Nanobody substitutions against an anti-sigma factor antagonist

The target is an anti-sigma factor antagonist from Pseudonocardia.

Target sequence: MIHGTEHTGADGRAPVVPCPDILRVEVSESRPGVLVLSPVGEVDGASADVLRRAARDAVAATPRCLVVDLGRLTFCGSTGLVVLMDTRRDAEAAGVRFGTADGPPIVRRVLEITQLGPVLRHRETLDAALQELDA

Starting nanobody sequence: EVQLVESGGRLVRTGGSLRLSCAASGLISPDYLNSWFRQAPGKEREVVADIDEAYGKTWHADFVKGRFTISRDNAKNTVYLQMNSLKPEDTAVYYCARYEFRPDGVDEHWGQGTQVTVSS

Here is the predicted structure of the unmutated complex.
Amino acid sequence: MIHGTEHTGADGRAPVVPCPDILRVEVSESRPGVLVLSPVGEVDGASADVLRRAARDAVAATPRCLVVDLGRLTFCGSTGLVVLMDTRRDAEAAGVRFGTADGPPIVRRVLEITQLGPVLRHRETLDAALQELDA
Amino acid sequence: EVQLVESGGRLVRTGGSLRLSCAASGLISPDYLNSWFRQAPGKEREVVADIDEAYGKTWHADFVKGRFTISRDNAKNTVYLQMNSLKPEDTAVYYCARYEFRPDGVDEHWGQGTQVTVSS
Repeated sequence: MIHGTEHTGADGRAPVVPCPDILRVEVSESRPGVLVLSPVGEVDGASADVLRRAARDAVAATPRCLVVDLGRLTFCGSTGLVVLMDTRRDAEAAGVRFGTADGPPIVRRVLEITQLGPVLRHRETLDAALQELDA
Repeated sequence: EVQLVESGGRLVRTGGSLRLSCAASGLISPDYLNSWFRQAPGKEREVVADIDEAYGKTWHADFVKGRFTISRDNAKNTVYLQMNSLKPEDTAVYYCARYEFRPDGVDEHWGQGTQVTVSS
């Protein structure tokens, strides 16, 4: 009979941190006053608030420029597009220049067929977006 | 197959109002975007407004913000564009589009368009 294989207490009793996220947002400052948001994963109805909050925080910091790097997204549904469009509007109202950059082929195709690339000031590479915005 | 039929376009006076409808037929999946576009004579087609079908979030282009409102009626499977304070510059063919989002791509469907003419 096997008992006691379960443990309670002890600092090692929580072996796994639960709750994998389908979306996280990394924030970096490529140079003073230039913020880059890098969403990693999938933006859908369940995760869109993660991106929305990160974008609102970034705009509230009033950088000179804010770029959303789409390069590590694997999916961006309709709600994600709305978050990005709202972010551009809010950034411009705050005097923050806004753009988007990169993205895997599936995300770039979404921007092309919806014709939202120009709305989001999309550029093929992060460097191109930064050159346009921080000129 | 999804089919989209626009209706409601007509001649109206400057300052008038008009409501466009886009009725969809066929099976509707829960994650897609409905859009209104317009194309004026001699100009490129441009996006006017979007509504996320699954969650009801909306977006409107700056040139129509405060004047046009996109909305939906799920019971009738219909998307609307309420157009107020119309200007001659709003004269165009208005198109309804639907984009279905999948992990491996996006499908698009278009209606045939409805003419809106705004007289001075």

However plausible they seem, all structures and binding effects here are computed rather than measured.

1. Problem: The starting binder has no reliably modelled contacts. Would changing its leucine 33 to proline in CDR1 and glycine 105 to proline in CDR3 help or hurt the interaction? Solution: Hurt, by prediction. The docking stays uncertain; proline may restrict the loops unfavorably.

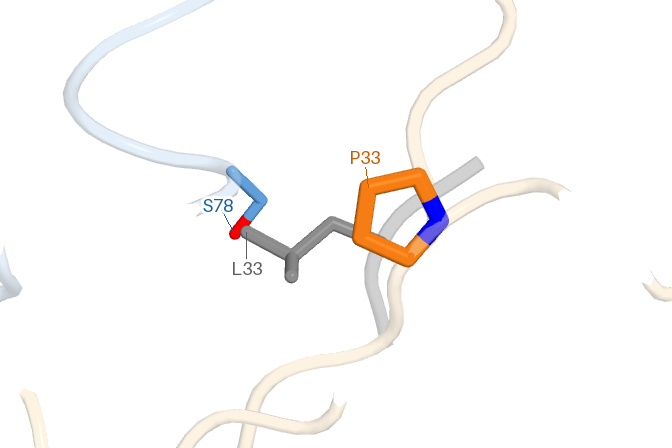
Leucine 33 to proline is overlaid near target Ser78, with the old side chain gray, the new orange and the target blue. Only one of the repeated predictions is pictured each time, with dashes for its possible hydrogen bonds; the discussion ignores those that don't recur across predictions.

2. Problem: Are phenylalanine 101 to tryptophan and valine 106 to phenylalanine, both in CDR3, likely to make the starting binder stickier? Solution: No, it is predicted to be less sticky. No dependable structure emerges to explain why.

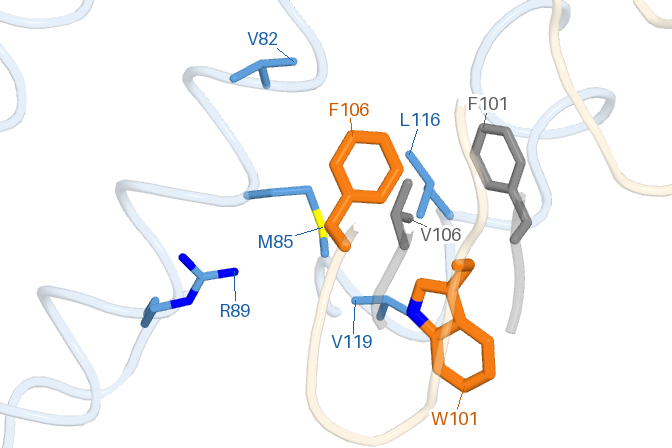
Phenylalanine 101 to tryptophan and valine 106 to phenylalanine are overlaid near target Val82, Met85 and Leu116.

3. Problem: In the starting CDR3, are phenylalanine 101 to leucine, proline 103 to lysine and aspartate 104 to serine harmful or helpful to the complex? Solution: Neither; the computed effect is roughly neutral. Placement remains unresolved, and the start stays the current lead.

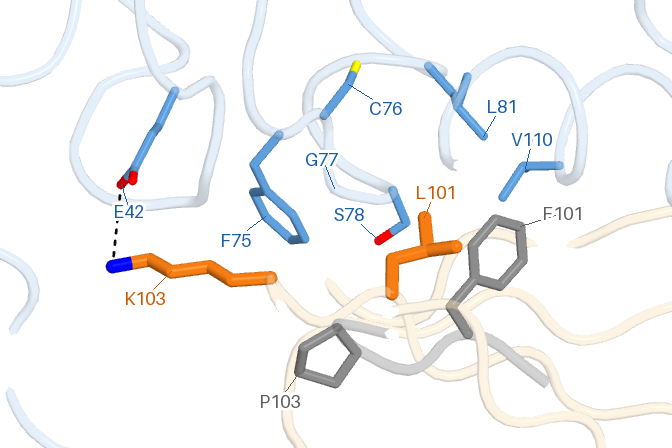
Phenylalanine 101 to leucine and proline 103 to lysine appear with target Phe75, Leu81 and Val110.

4. Problem: Can tyrosine 99 to phenylalanine, in the starting CDR3, be regarded as beneficial for engaging the target? Solution: Yes, the predicted benefit is large, and this mutant becomes the current lead. It docks convincingly, with Phe99 against target Ile113 and Thr114. Only a hydroxyl is removed, suggesting that this polar group is costly to bury against the largely nonpolar helix surface.

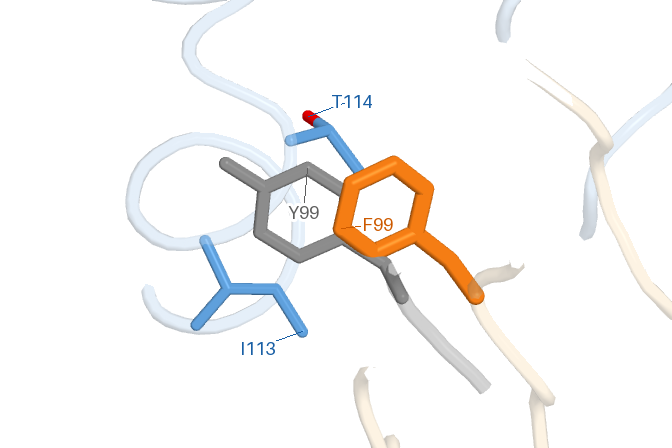
Tyrosine 99 to phenylalanine appears with target Ile113 and Thr114.

5. Problem: Binder Phe99 rests on target Ile113 and Thr114. Would phenylalanine 99 to threonine help or hurt? Solution: Hurt, and severely, in the prediction. The docking becomes uncertain, perhaps because this binder has too little grip elsewhere to spare the ring.

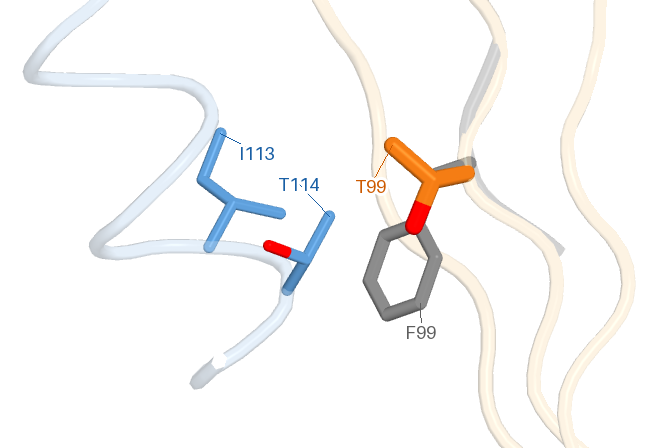
Phenylalanine 99 to threonine appears with target Ile113 and Thr114.

6. Problem: Binder Leu33 touches target Ser78, while Phe99 meets target Ile113 and Thr114. Are leucine 33 to isoleucine and phenylalanine 99 to tyrosine likely to make the binder stickier? Solution: No, it is expected to be far less sticky. It cannot be placed reliably. The returning hydroxyl is a plausible cause, though Ile33 may contribute.

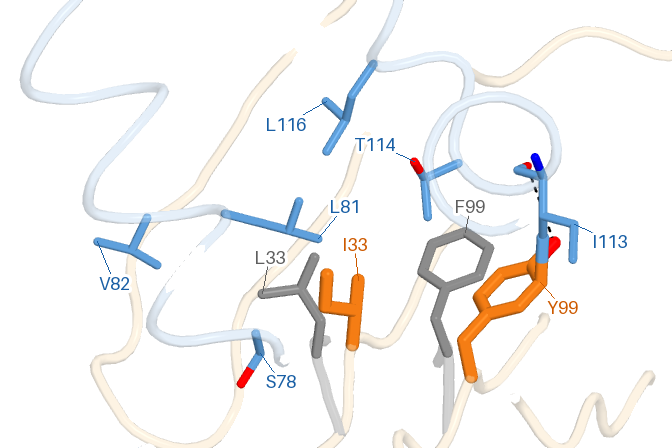
Leucine 33 to isoleucine and phenylalanine 99 to tyrosine appear with target Ser78, Ile113 and Thr114.

7. Problem: In CDR2, Asp52 contacts target Ser78, Thr79 and Val82, hydrogen bonding to Thr79, and Trp59 covers target Met85 and Val119. In CDR3, Glu108 touches target Ile113. Are aspartate 52 to glutamate, tryptophan 59 to valine and glutamate 108 to glycine harmful or helpful? Solution: Helpful, as modelled, and all three enter the current lead. Glu52 keeps the same neighbors without the hydrogen bond, Val59 meets target Val82 and Met85, and Gly108 only grazes target Ile113. Binder Trp110 gains packing against target Gln115, while binder Asp31 and Phe101 each lose a contact. These mixed changes do not clearly explain the gain.

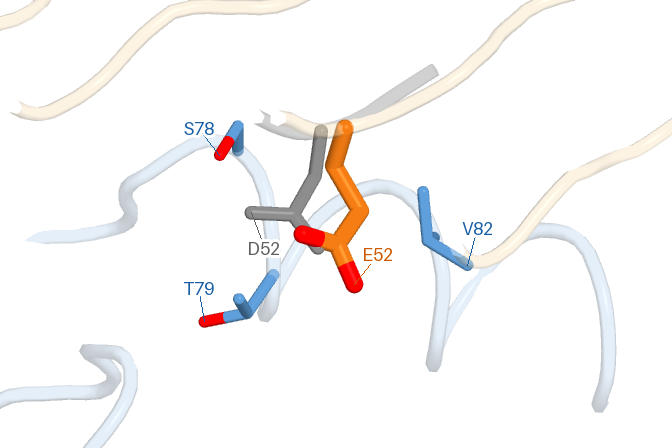
Aspartate 52 to glutamate appears with target Ser78, Thr79 and Val82.

8. Problem: Lys57 in CDR2 skims target Arg52 and Val82, Phe99 lies on target Ile113 and Thr114, and Gly108 brushes that same isoleucine. Can lysine 57 to arginine, phenylalanine 99 to tyrosine and glycine 108 to glutamate be regarded as beneficial? Solution: No, the set is predicted to be strongly detrimental. No trustworthy docking remains. Tyr99 is again a suspect, although its effect is not isolated here.

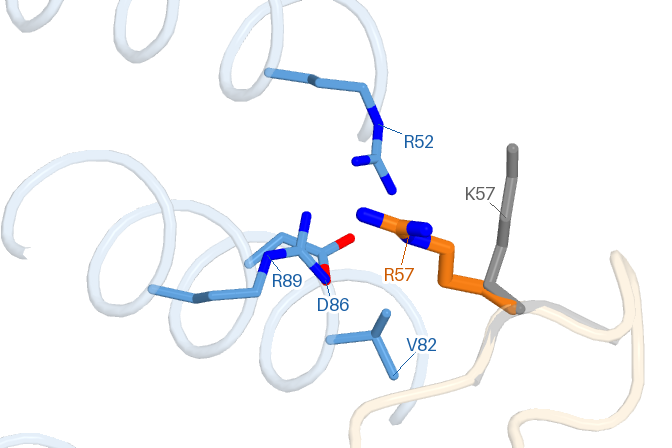
Lysine 57 to arginine is laid onto the earlier pose near target Arg52, Val82, Asp86 and Arg89.

9. Problem: Tyr55 in CDR2 touches target Gly45 and Thr79, hydrogen bonding to the glycine's backbone; Phe99 covers target Ile113 and Thr114. Would tyrosine 55 to tryptophan with phenylalanine 99 to leucine help or hurt? Solution: Hurt greatly, by prediction. The binder has no settled placement. Losing a hydrogen-bonding hydroxyl while shrinking a hydrophobic contact may remove too much support at once.

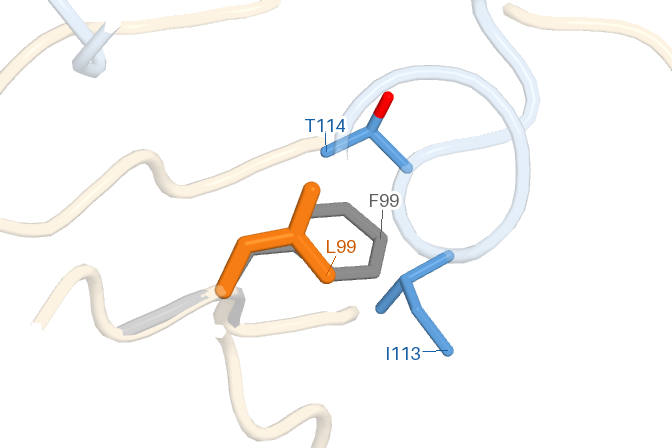
Phenylalanine 99 to leucine is laid onto the earlier pose near target Ile113 and Thr114.

10. Problem: Binder Glu52 lies against target Ser78, Thr79 and Val82, and Gly108 scarcely reaches target Ile113. Are glutamate 52 to phenylalanine and glycine 108 to glutamate likely to make the binder stickier? Solution: Yes, it is predicted to be stickier, and both join the current lead. The binder shifts, setting Phe52 against target Ser78, Leu81, Val82, Met85 and Leu116. Glu108 forms a salt bridge with target Arg109 and leans on Ile113, while binder Asp31 and Val47 gain hydrogen bonds. Covering a hydrophobic patch and pairing opposite charges may both contribute.

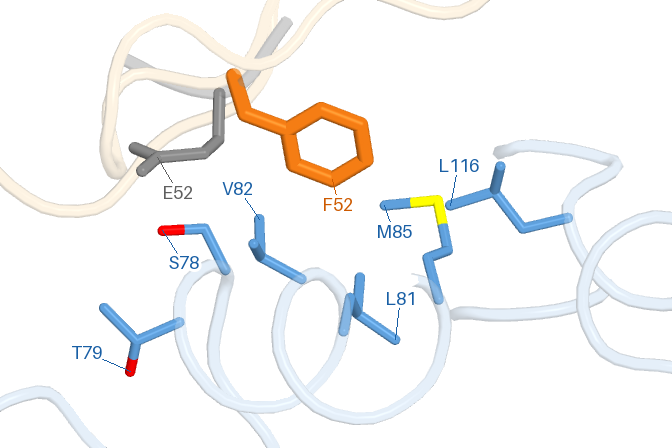
Glutamate 52 to phenylalanine appears with target Ser78, Leu81, Val82, Met85 and Leu116.

11. Problem: In CDR2, Asp50 grazes target Leu116 and Val59 contacts target Met85. Are aspartate 50 to isoleucine and valine 59 to tryptophan harmful or helpful? Solution: Helpful, as computed, and this mutant becomes the current lead. Ile50 sits against target Leu116 and Trp59 spans target Met85 and Val119, while binder Phe52 and Leu33 give up some packing. Removing a charge and adding nonpolar surface probably suits this greasy region, though neither substitution is tested alone.

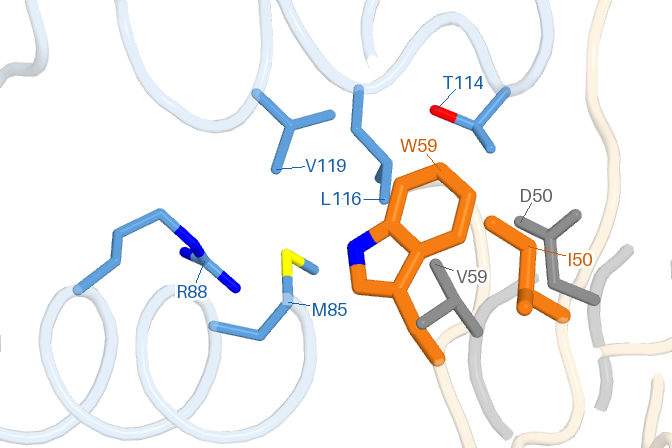
Valine 59 to tryptophan and aspartate 50 to isoleucine appear with target Met85, Leu116 and Val119.

12. Problem: Binder Phe99 still contacts target Ile113 and Thr114. Can phenylalanine 99 to leucine alone be regarded as beneficial? Solution: No, it is predicted to be inconsequential and is not kept. Leu99 retains target Ile113, and binder Leu33 picks up target Thr114, possibly compensating. Mutant 9 may have suffered from Trp55 or from weaker support elsewhere.

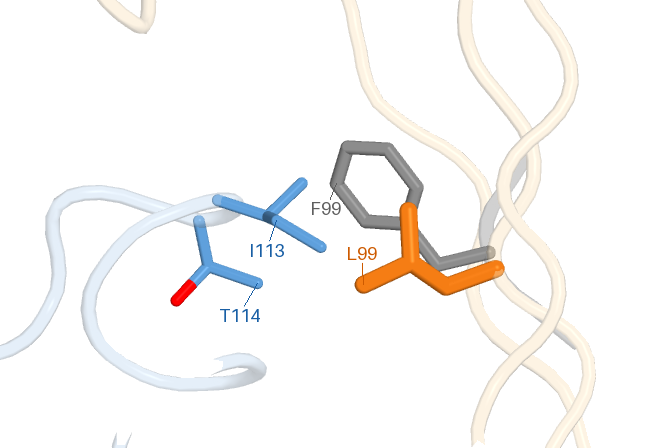
Phenylalanine 99 to leucine appears with target Ile113 and Thr114.

13. Problem: Binder Val106 touches target Val110 and Ile113. Would valine 106 to phenylalanine help or hurt? Solution: Neither, really, in the prediction, so valine stays. Phe106 keeps both contacts, reaches target Ile106 and hydrogen bonds through its backbone to target Arg109. The contacts do not explain why these additions bring no gain.

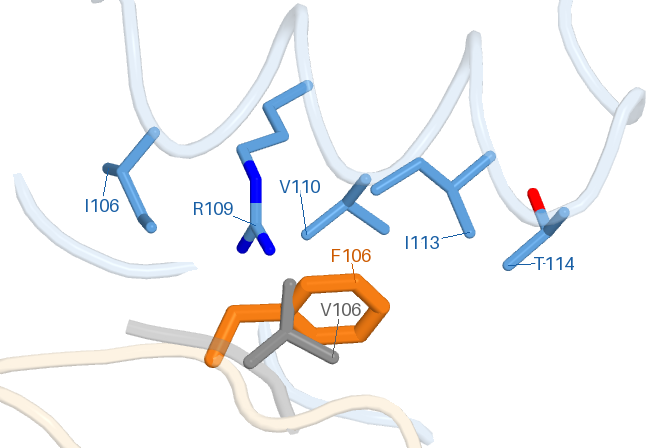
Valine 106 to phenylalanine appears with target Ile106, Arg109, Val110 and Ile113.

14. Problem: Binder Ile50 meets target Leu116, and Phe99 meets target Ile113 and Thr114. Are isoleucine 50 to glutamine and phenylalanine 99 to tryptophan likely to make the binder stickier? Solution: No, it is expected to be less sticky. Gln50 trades its packing for a hydrogen bond to the target's Thr114 backbone, Trp99 keeps the old ring's partners, and binder Val106 loses target Ile113. Polarity at 50, bulk at 99 or both may be responsible.

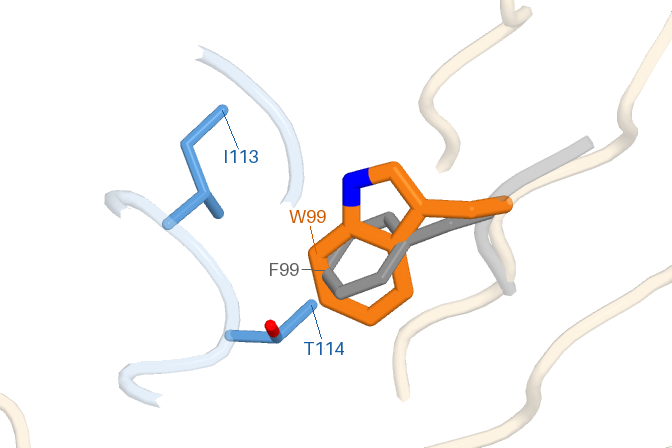
Phenylalanine 99 to tryptophan is overlaid near target Ile113 and Thr114.

15. Problem: The current lead holds Phe99 against target Ile113 and Thr114. Is phenylalanine 99 to threonine harmful or helpful here? Solution: Neither; it is modelled as roughly neutral, and phenylalanine stays. Thr99 only brushes those residues, while binder Val106 gains contact with target Arg109. The contrast with mutant 5 suggests that the remodelled interface depends less on this ring.

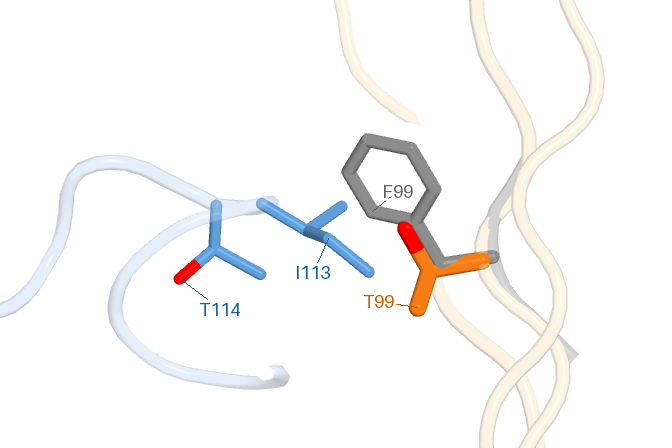
Phenylalanine 99 to threonine appears beside target Ile113 and Thr114.

16. Problem: In CDR2, Phe52 rests on target Leu81 and Val82, and Ala54 on target Thr79. Can phenylalanine 52 to valine and alanine 54 to lysine be regarded as beneficial? Solution: No, the pair is predicted to be detrimental. Val52 reaches only target Val82, and Lys54 finds no lasting partner, although binder Tyr55 now touches and hydrogen bonds to target Thr79. Reduced hydrophobic coverage or a poorly accommodated lysine could explain the loss.

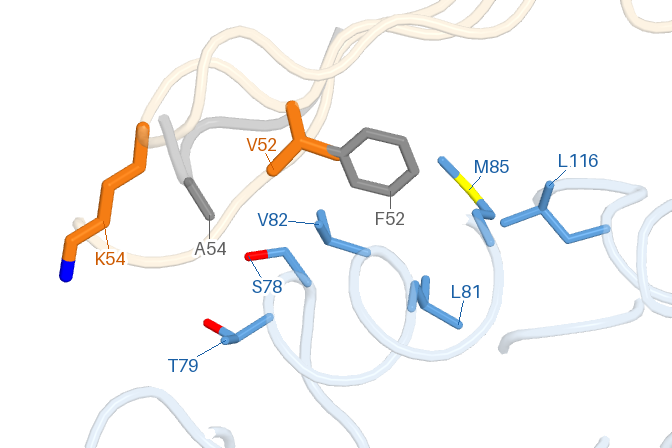
Phenylalanine 52 to valine and alanine 54 to lysine appear with target Thr79, Leu81 and Val82.

The best design overall is mutant 11, predicted to bind far better than the start. Its net substitutions are aspartate 50 to isoleucine, aspartate 52 to phenylalanine and tyrosine 99 to phenylalanine.

Final sequence: EVQLVESGGRLVRTGGSLRLSCAASGLISPDYLNSWFRQAPGKEREVVAIIFEAYGKTWHADFVKGRFTISRDNAKNTVYLQMNSLKPEDTAVYYCARFEFRPDGVDEHWGQGTQVTVSS

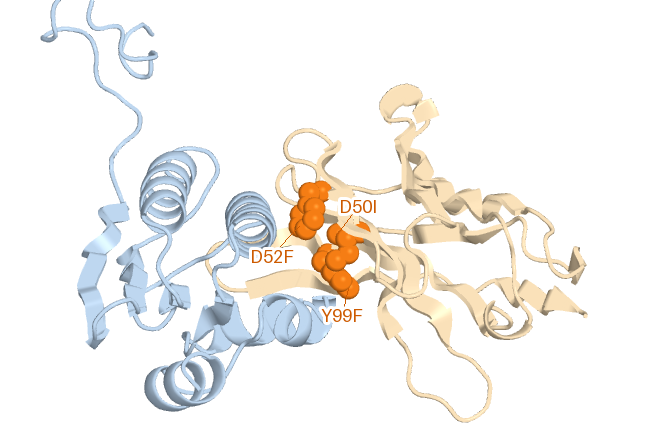
The final complex shows the target pale blue, the binder pale orange and side chains differing from the start as orange spheres.

The predictions favor hydrophobic coverage of the target's helices: binder Ile50 on Leu116, Phe52 on Leu81 and Val82, Trp59 on Met85 and Val119, and Phe99 on Ile113 and Thr114. Binder Phe37, Phe101 and Val106 extend this surface, with no predicted gain from enlarging Val106. Around it, binder Lys57 and Glu108 pair with target Asp86 and Arg109, binder Asp31 hydrogen bonds to target Ser78, and the framework backbone bonds to target Gln115.

At binder position 99, the predictions favor phenylalanine and disfavor tyrosine, tolerating leucine or threonine in the best design. They also suggest avoiding prolines at 33 and 105, polar side chains at 50, and a small residue at 52 with lysine at 54, although these cautions rest on combined substitutions.